Mutating a minibinder against a DUF2442 domain protein

The target is a conserved protein of unknown function (DUF2442 domain) from the GvMRE endosymbiont of Glomus versiforme.

Target sequence: MTRLQEVLQSFRQNERIDVLKKIEEITSGAGKISIVNLVVGEEKITAQLNDGRELSIPIDWFAKWGIENATTDKLKKYEIWEGEEIYFPDLDEVLGIEKFTDGFDAPCE

Starting binder sequence: RRPRRRIRRRRYRLRGPGVYAKVAYVGDENSPEMVRAFDEAMRIAQELVEELRRTGESEIVIRFRVGNVTVLQVARVAPNNPNRITVNIVLEAQ

All structures and binding effects described here were computed, not measured.

The first variant was R10L+Y20H+E59R. Binder Arg10 grazed target Pro107 and Cys108, Tyr20 met target Val94 and hydrogen-bonded to the Asp92 backbone, and Glu59 formed a salt bridge with target Arg16. Predicted affinity decreased, and no reliable binding mode emerged. Placing arginine opposite Arg16 may have contributed by turning attraction into repulsion.

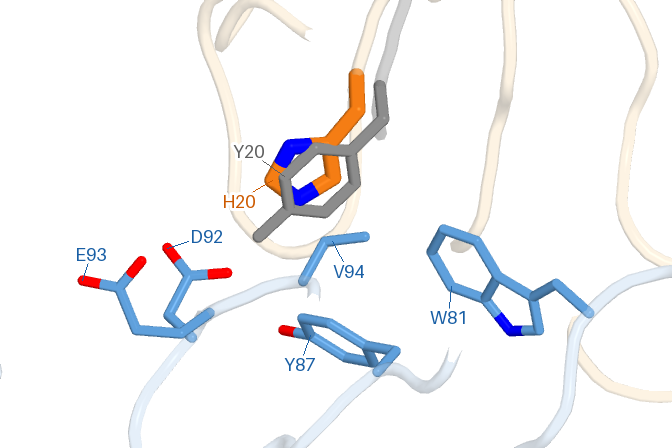
Y20H is shown near target Trp81, Asp92 and Val94, with the old side chain gray, the new one orange and target residues blue. The close-ups each come from a single predicted structure, whose polar contacts are dashed; a bond that most other predictions lack is treated as absent in the text.

R11Q+R13N+F64W changed binder Arg11, paired with target Glu85 and Glu98, Arg13, paired with target Glu93, and Phe64, which touched target Val7. It scored below the parent sequence and could not be placed confidently. Neutral amides cannot form salt bridges, a plausible cost on this acidic surface.

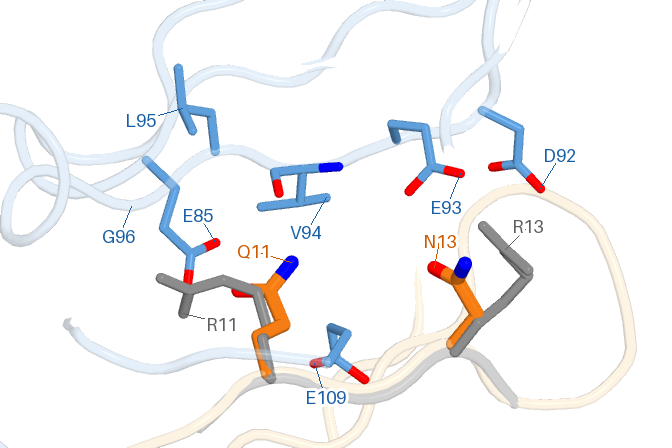
R11Q and R13N are overlaid on the earlier design's pose near target Glu85, Glu93 and Val94.

R10M alone replaced the strand arginine that grazed target Pro107 and Cys108. Predicted affinity was essentially unchanged. Methionine made the same faint contacts, suggesting that the charge mattered little here.

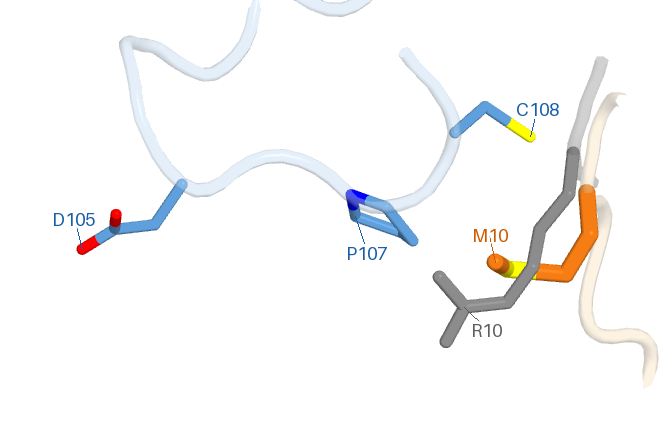
R10M is shown beside target Asp105, Pro107 and Cys108.

In L48Q+V61Y+R84G, binder Leu48 had touched target Leu4, Val61 had nestled among target Phe11, Arg16, Val19 and Leu20, and Arg84 had met target Trp81 and Glu85. Predicted affinity decreased, with no dependable pose. Tyrosine may have crowded the valine's site, though the other mutations also removed nonpolar or charged groups from the interface.

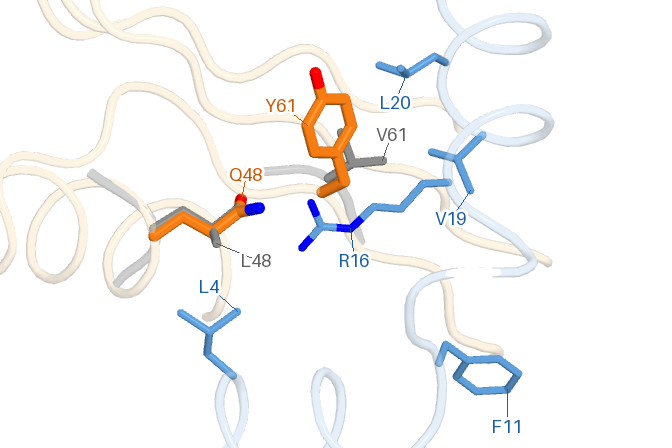
V61Y and L48Q are shown with target Leu4, Phe11, Arg16, Val19 and Leu20.

Y20F+I44R+R65Q altered binder Tyr20, beside target Asp92 and Val94, Ile44, against target Arg3 and Leu4, and Arg65, whose backbone bonded to target Arg3. It scored level with the parent sequence. Phe20 lost the hydrogen bond but reached target Trp81, Tyr87 and Glu93, while the other two positions largely disengaged. Gains and losses may have cancelled.

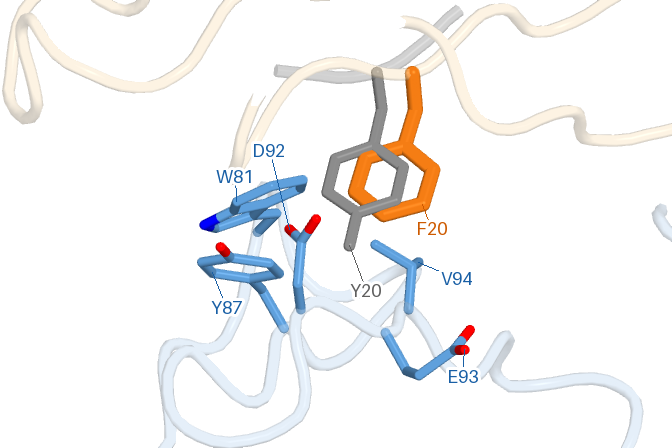
Y20F is shown among target Trp81, Tyr87, Glu93 and Val94.

E40D shortened the binder's helical glutamate that paired with target Arg3. Predicted affinity held steady. Aspartate kept the salt bridge, so either length of acid seemed adequate.

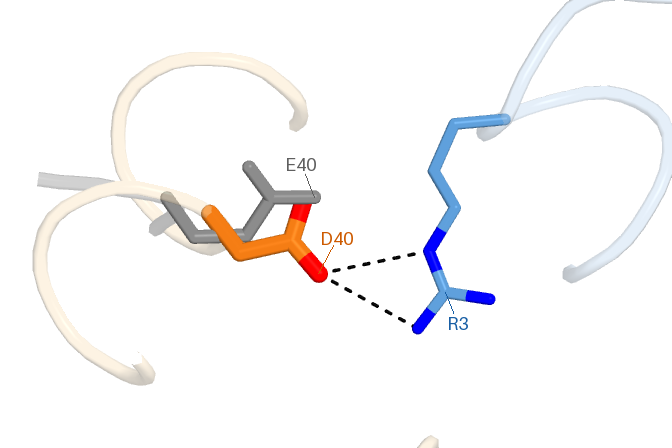
E40D is shown opposite target Arg3.

E59L+V61I+R65F changed a single binder strand, where Glu59 paired with target Arg16, Val61 sat against the target's Phe11 patch, and Arg65 bonded to target Arg3. The variant scored below the parent sequence, and its placement was uncertain. A lost salt bridge or extra bulk at position 61 could explain this.

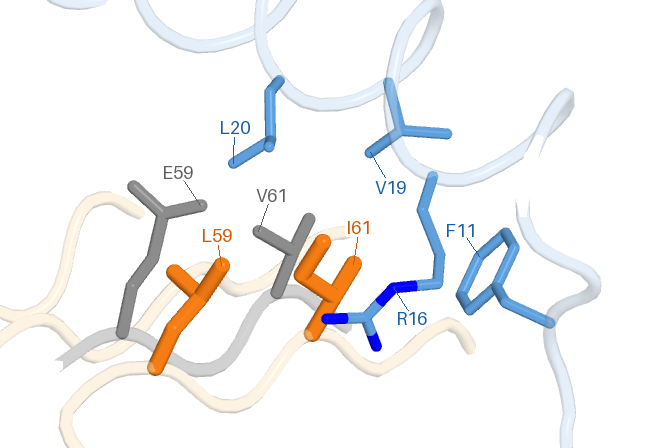
V61I and E59L are shown near target Phe11, Arg16, Val19 and Leu20.

Y20W replaced the binder tyrosine that touched target Val94 and bonded to the Asp92 backbone. Predicted affinity increased greatly, and this became the parent sequence. Tryptophan gave up that bond but lay against target Trp81, Glu93 and Val94, and the backbone of binder Gly18 gained a bond to target Tyr87. Phenylalanine had reached these residues too, so the indole's advantage may lie in covering them more fully.

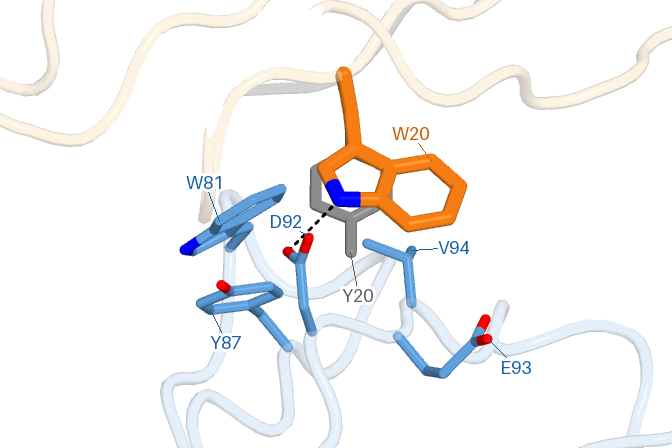
Y20W is shown with target Trp81, Tyr87, Glu93 and Val94.

L72Y enlarged a binder leucine resting on target Val19, Lys22 and Ile23. It scored about even with the parent sequence. Tyrosine kept the same partners, so this helical surface apparently had room for a ring without rewarding it.

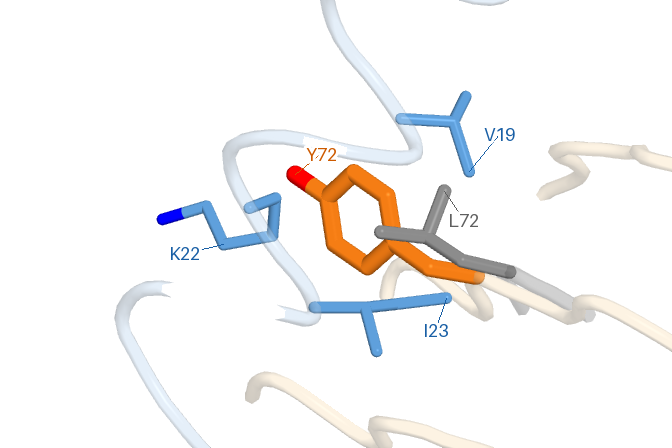
L72Y is shown against target Val19, Lys22 and Ile23.

P17S+L48F+I62V involved binder Pro17, lightly touching target Tyr87 and Asp92, Leu48, against target Leu4, and Ile62, against target Val7. Predicted affinity decreased sharply. All kept their partners and Val62 added target Phe11, so these contacts did not explain the drop. Nearby, binder Ile44 lost target Leu4 and Arg65 lost target Arg3, hinting at a disturbed fit.

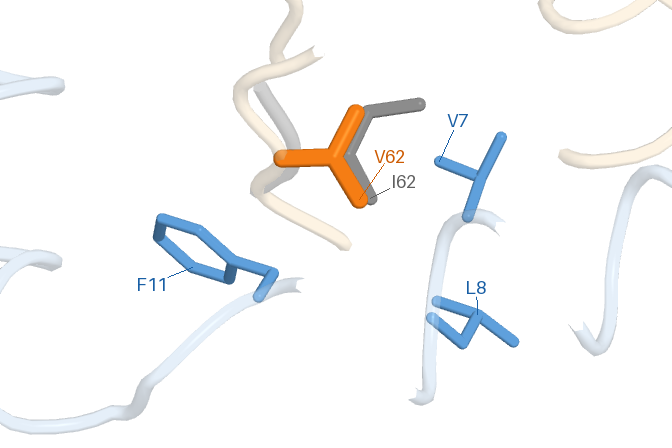
I62V is shown near target Val7, Leu8 and Phe11.

I7Y replaced a binder loop isoleucine that touched target Ile26. Predicted affinity hardly moved. Tyrosine retained that contact, while binder Arg9 traded hydrogen bonds to the backbone of target Ile26 and Thr27 for a salt bridge with target Glu84, perhaps an even exchange.

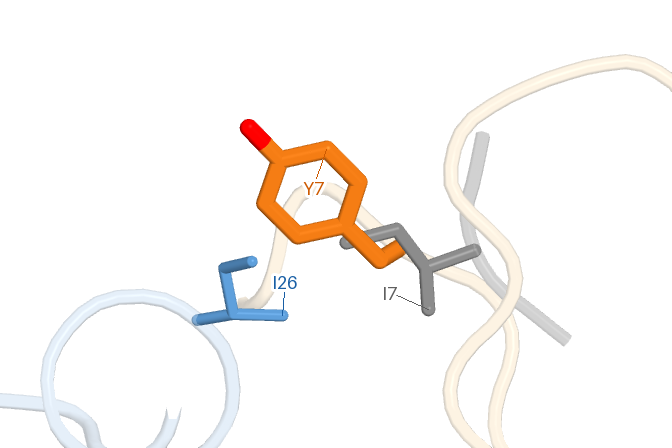
I7Y is shown beside target Ile26.

Next came R9Y+N88D+I89V. Binder Arg9 bonded to the backbone of target Ile26, Thr27 and Cys108, Asn88 brushed target Ile23 and Thr27, and Ile89 brushed Thr27. This variant scored far below the parent sequence. Tyr9 kept the bonds to Ile26 and Thr27 but lost Cys108, and positions 88 and 89 left Thr27. Removing a positive charge and adding a negative one may also have been costly against this acidic target.

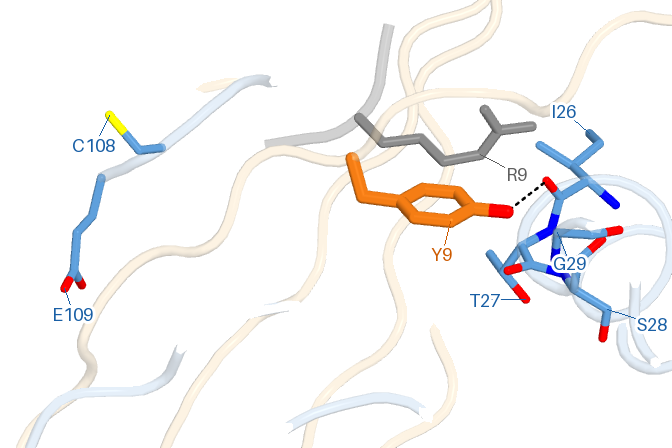
R9Y is shown with target Ile26, Thr27 and Cys108.

E40K+R63L+N81D changed binder Glu40, paired with target Arg3, Arg63, which met target Phe11 and paired with Glu15, and Asn81, near target Glu79. A large decrease in predicted affinity followed, without a trustworthy pose. Lys40 and Asp81 would each face a like charge, a possible cause that could not be separated from R63L.

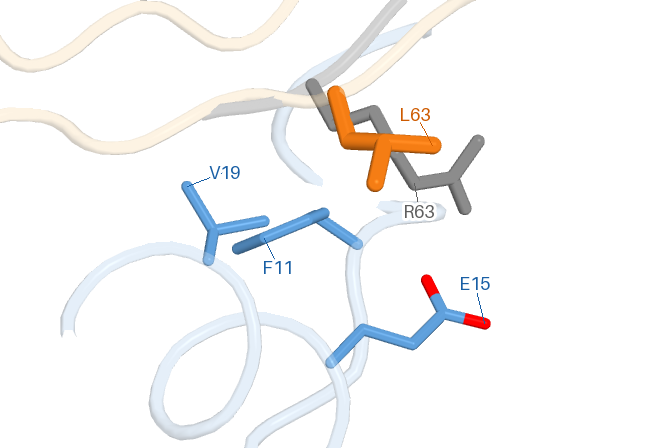
R63L is shown near target Phe11, Glu15 and Val19.

In I7Y+R10M+R63D, binder Ile7 had touched target Ile26, Arg10 had no stable partner, and Arg63 had met target Phe11 and Glu15. Predicted affinity increased, and all three mutations were carried forward into the parent sequence. Tyr7 bonded to the backbone of target Thr27 and Gly29, Met10 met target Pro107, and Asp63 touched target Phe11 and Val19 despite nearing the like-charged Glu15. I7Y and R10M had each been neutral alone, the latter in the starting binder, so the gain could reflect R63D or the combination.

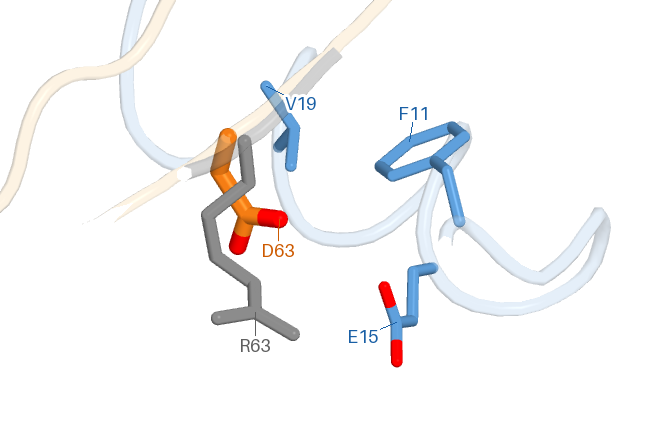
R63D is shown with target Phe11, Glu15 and Val19.

R65L replaced the binder arginine whose backbone bonded to target Arg3. It scored far below the parent sequence. That bond survived, leaving no local explanation. Elsewhere, binder Arg9, Arg11 and Asp63 lost contact with target Thr27, Gly96 and Phe11, respectively, suggesting an indirect effect.

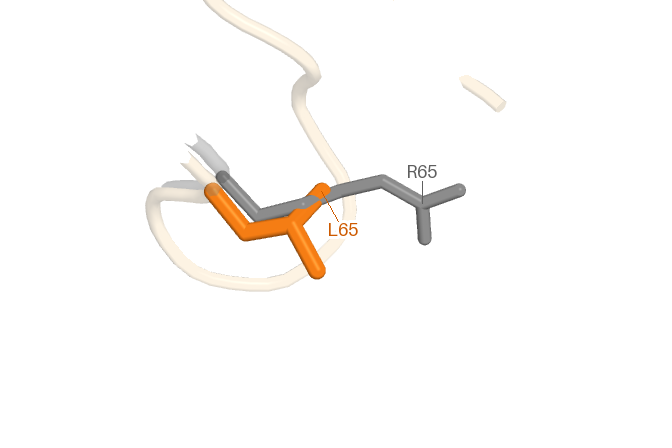
R65L is shown with no target residue close enough to be drawn.

R11H+W20F+R84I changed binder Arg11, paired with target Glu85 and Glu98, Trp20, against target Trp81, Glu93 and Val94, and Arg84, which paired with target Glu79 and touched Trp81 and Tyr87. Predicted affinity decreased. His11 made hydrogen bonds in place of salt bridges, Phe20 lost Trp81, and Ile84 kept the aromatic contacts but lost Glu79. Weaker charge pairing and the smaller ring may both have mattered.

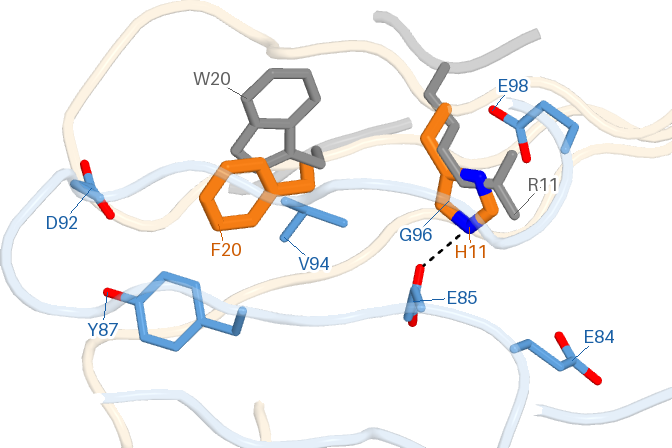
R11H and W20F are shown near target Glu85, Tyr87, Val94 and Glu98.

W20F+E47Q+Q73M altered binder Trp20, at the target's Trp81 patch, Glu47, against target Leu4, and Gln73, grazing target Ile23. Predicted affinity decreased steeply. Each position kept its partners, and Phe20 added target Tyr87. Loss of the broad indole was a plausible cause given the earlier gain from Y20W, though W20F was not tested alone.

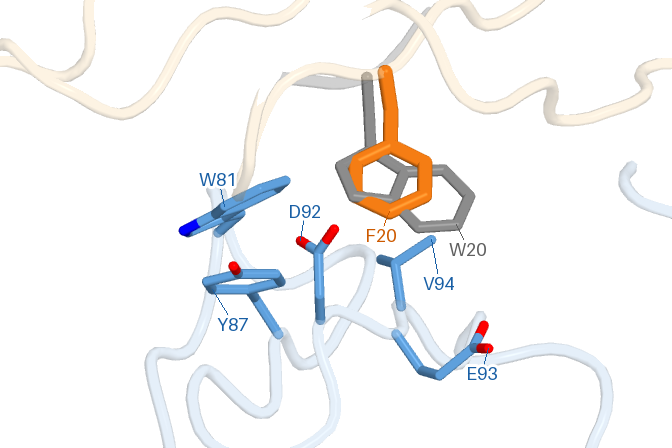
W20F is shown among target Trp81, Tyr87, Glu93 and Val94.

The best design carried I7Y+R10M+Y20W+R63D and scored far above the starting binder, with a confidently predicted interface.

Final binder sequence: RRPRRRYRRMRYRLRGPGVWAKVAYVGDENSPEMVRAFDEAMRIAQELVEELRRTGESEIVIDFRVGNVTVLQVARVAPNNPNRITVNIVLEAQ

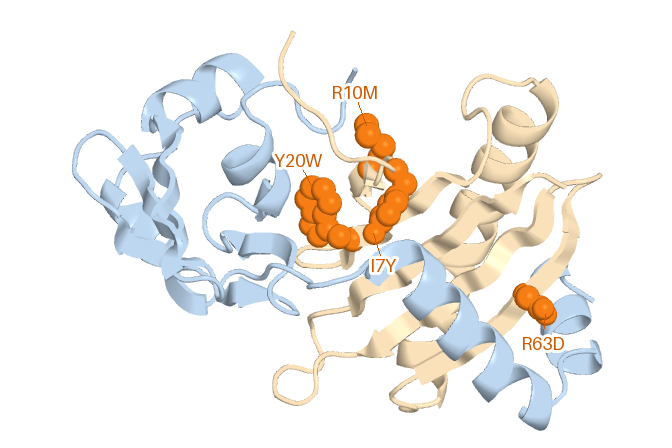
The final complex is shown with the target pale blue, the binder pale orange and the mutated side chains as orange spheres.

The predictions favored tryptophan at binder position 20, against target Trp81, Glu93 and Val94, the only gain traced to a single mutation. Around it, they favored positive side chains, with binder Arg9, Arg11, Arg13, Lys22 and Arg84 facing the target's acidic strands. On the target's helices, the best model placed nonpolar binder Ile44 and Leu48 against Leu4, a compact Val61 beside Phe11, and Leu72, Val74 and Val90 around Ile23. Acids at binder positions 40 and 59 paired with target Arg3 and Arg16, while Tyr7, Met10 and Asp63 were favored as a set.

The predictions argued against leucine at binder position 65. Less firmly, because the evidence came from combined mutations, they disfavored smaller rings at position 20, extra bulk at 61, removing the arginines that face target acids, and reversing the charge at 40 or 59.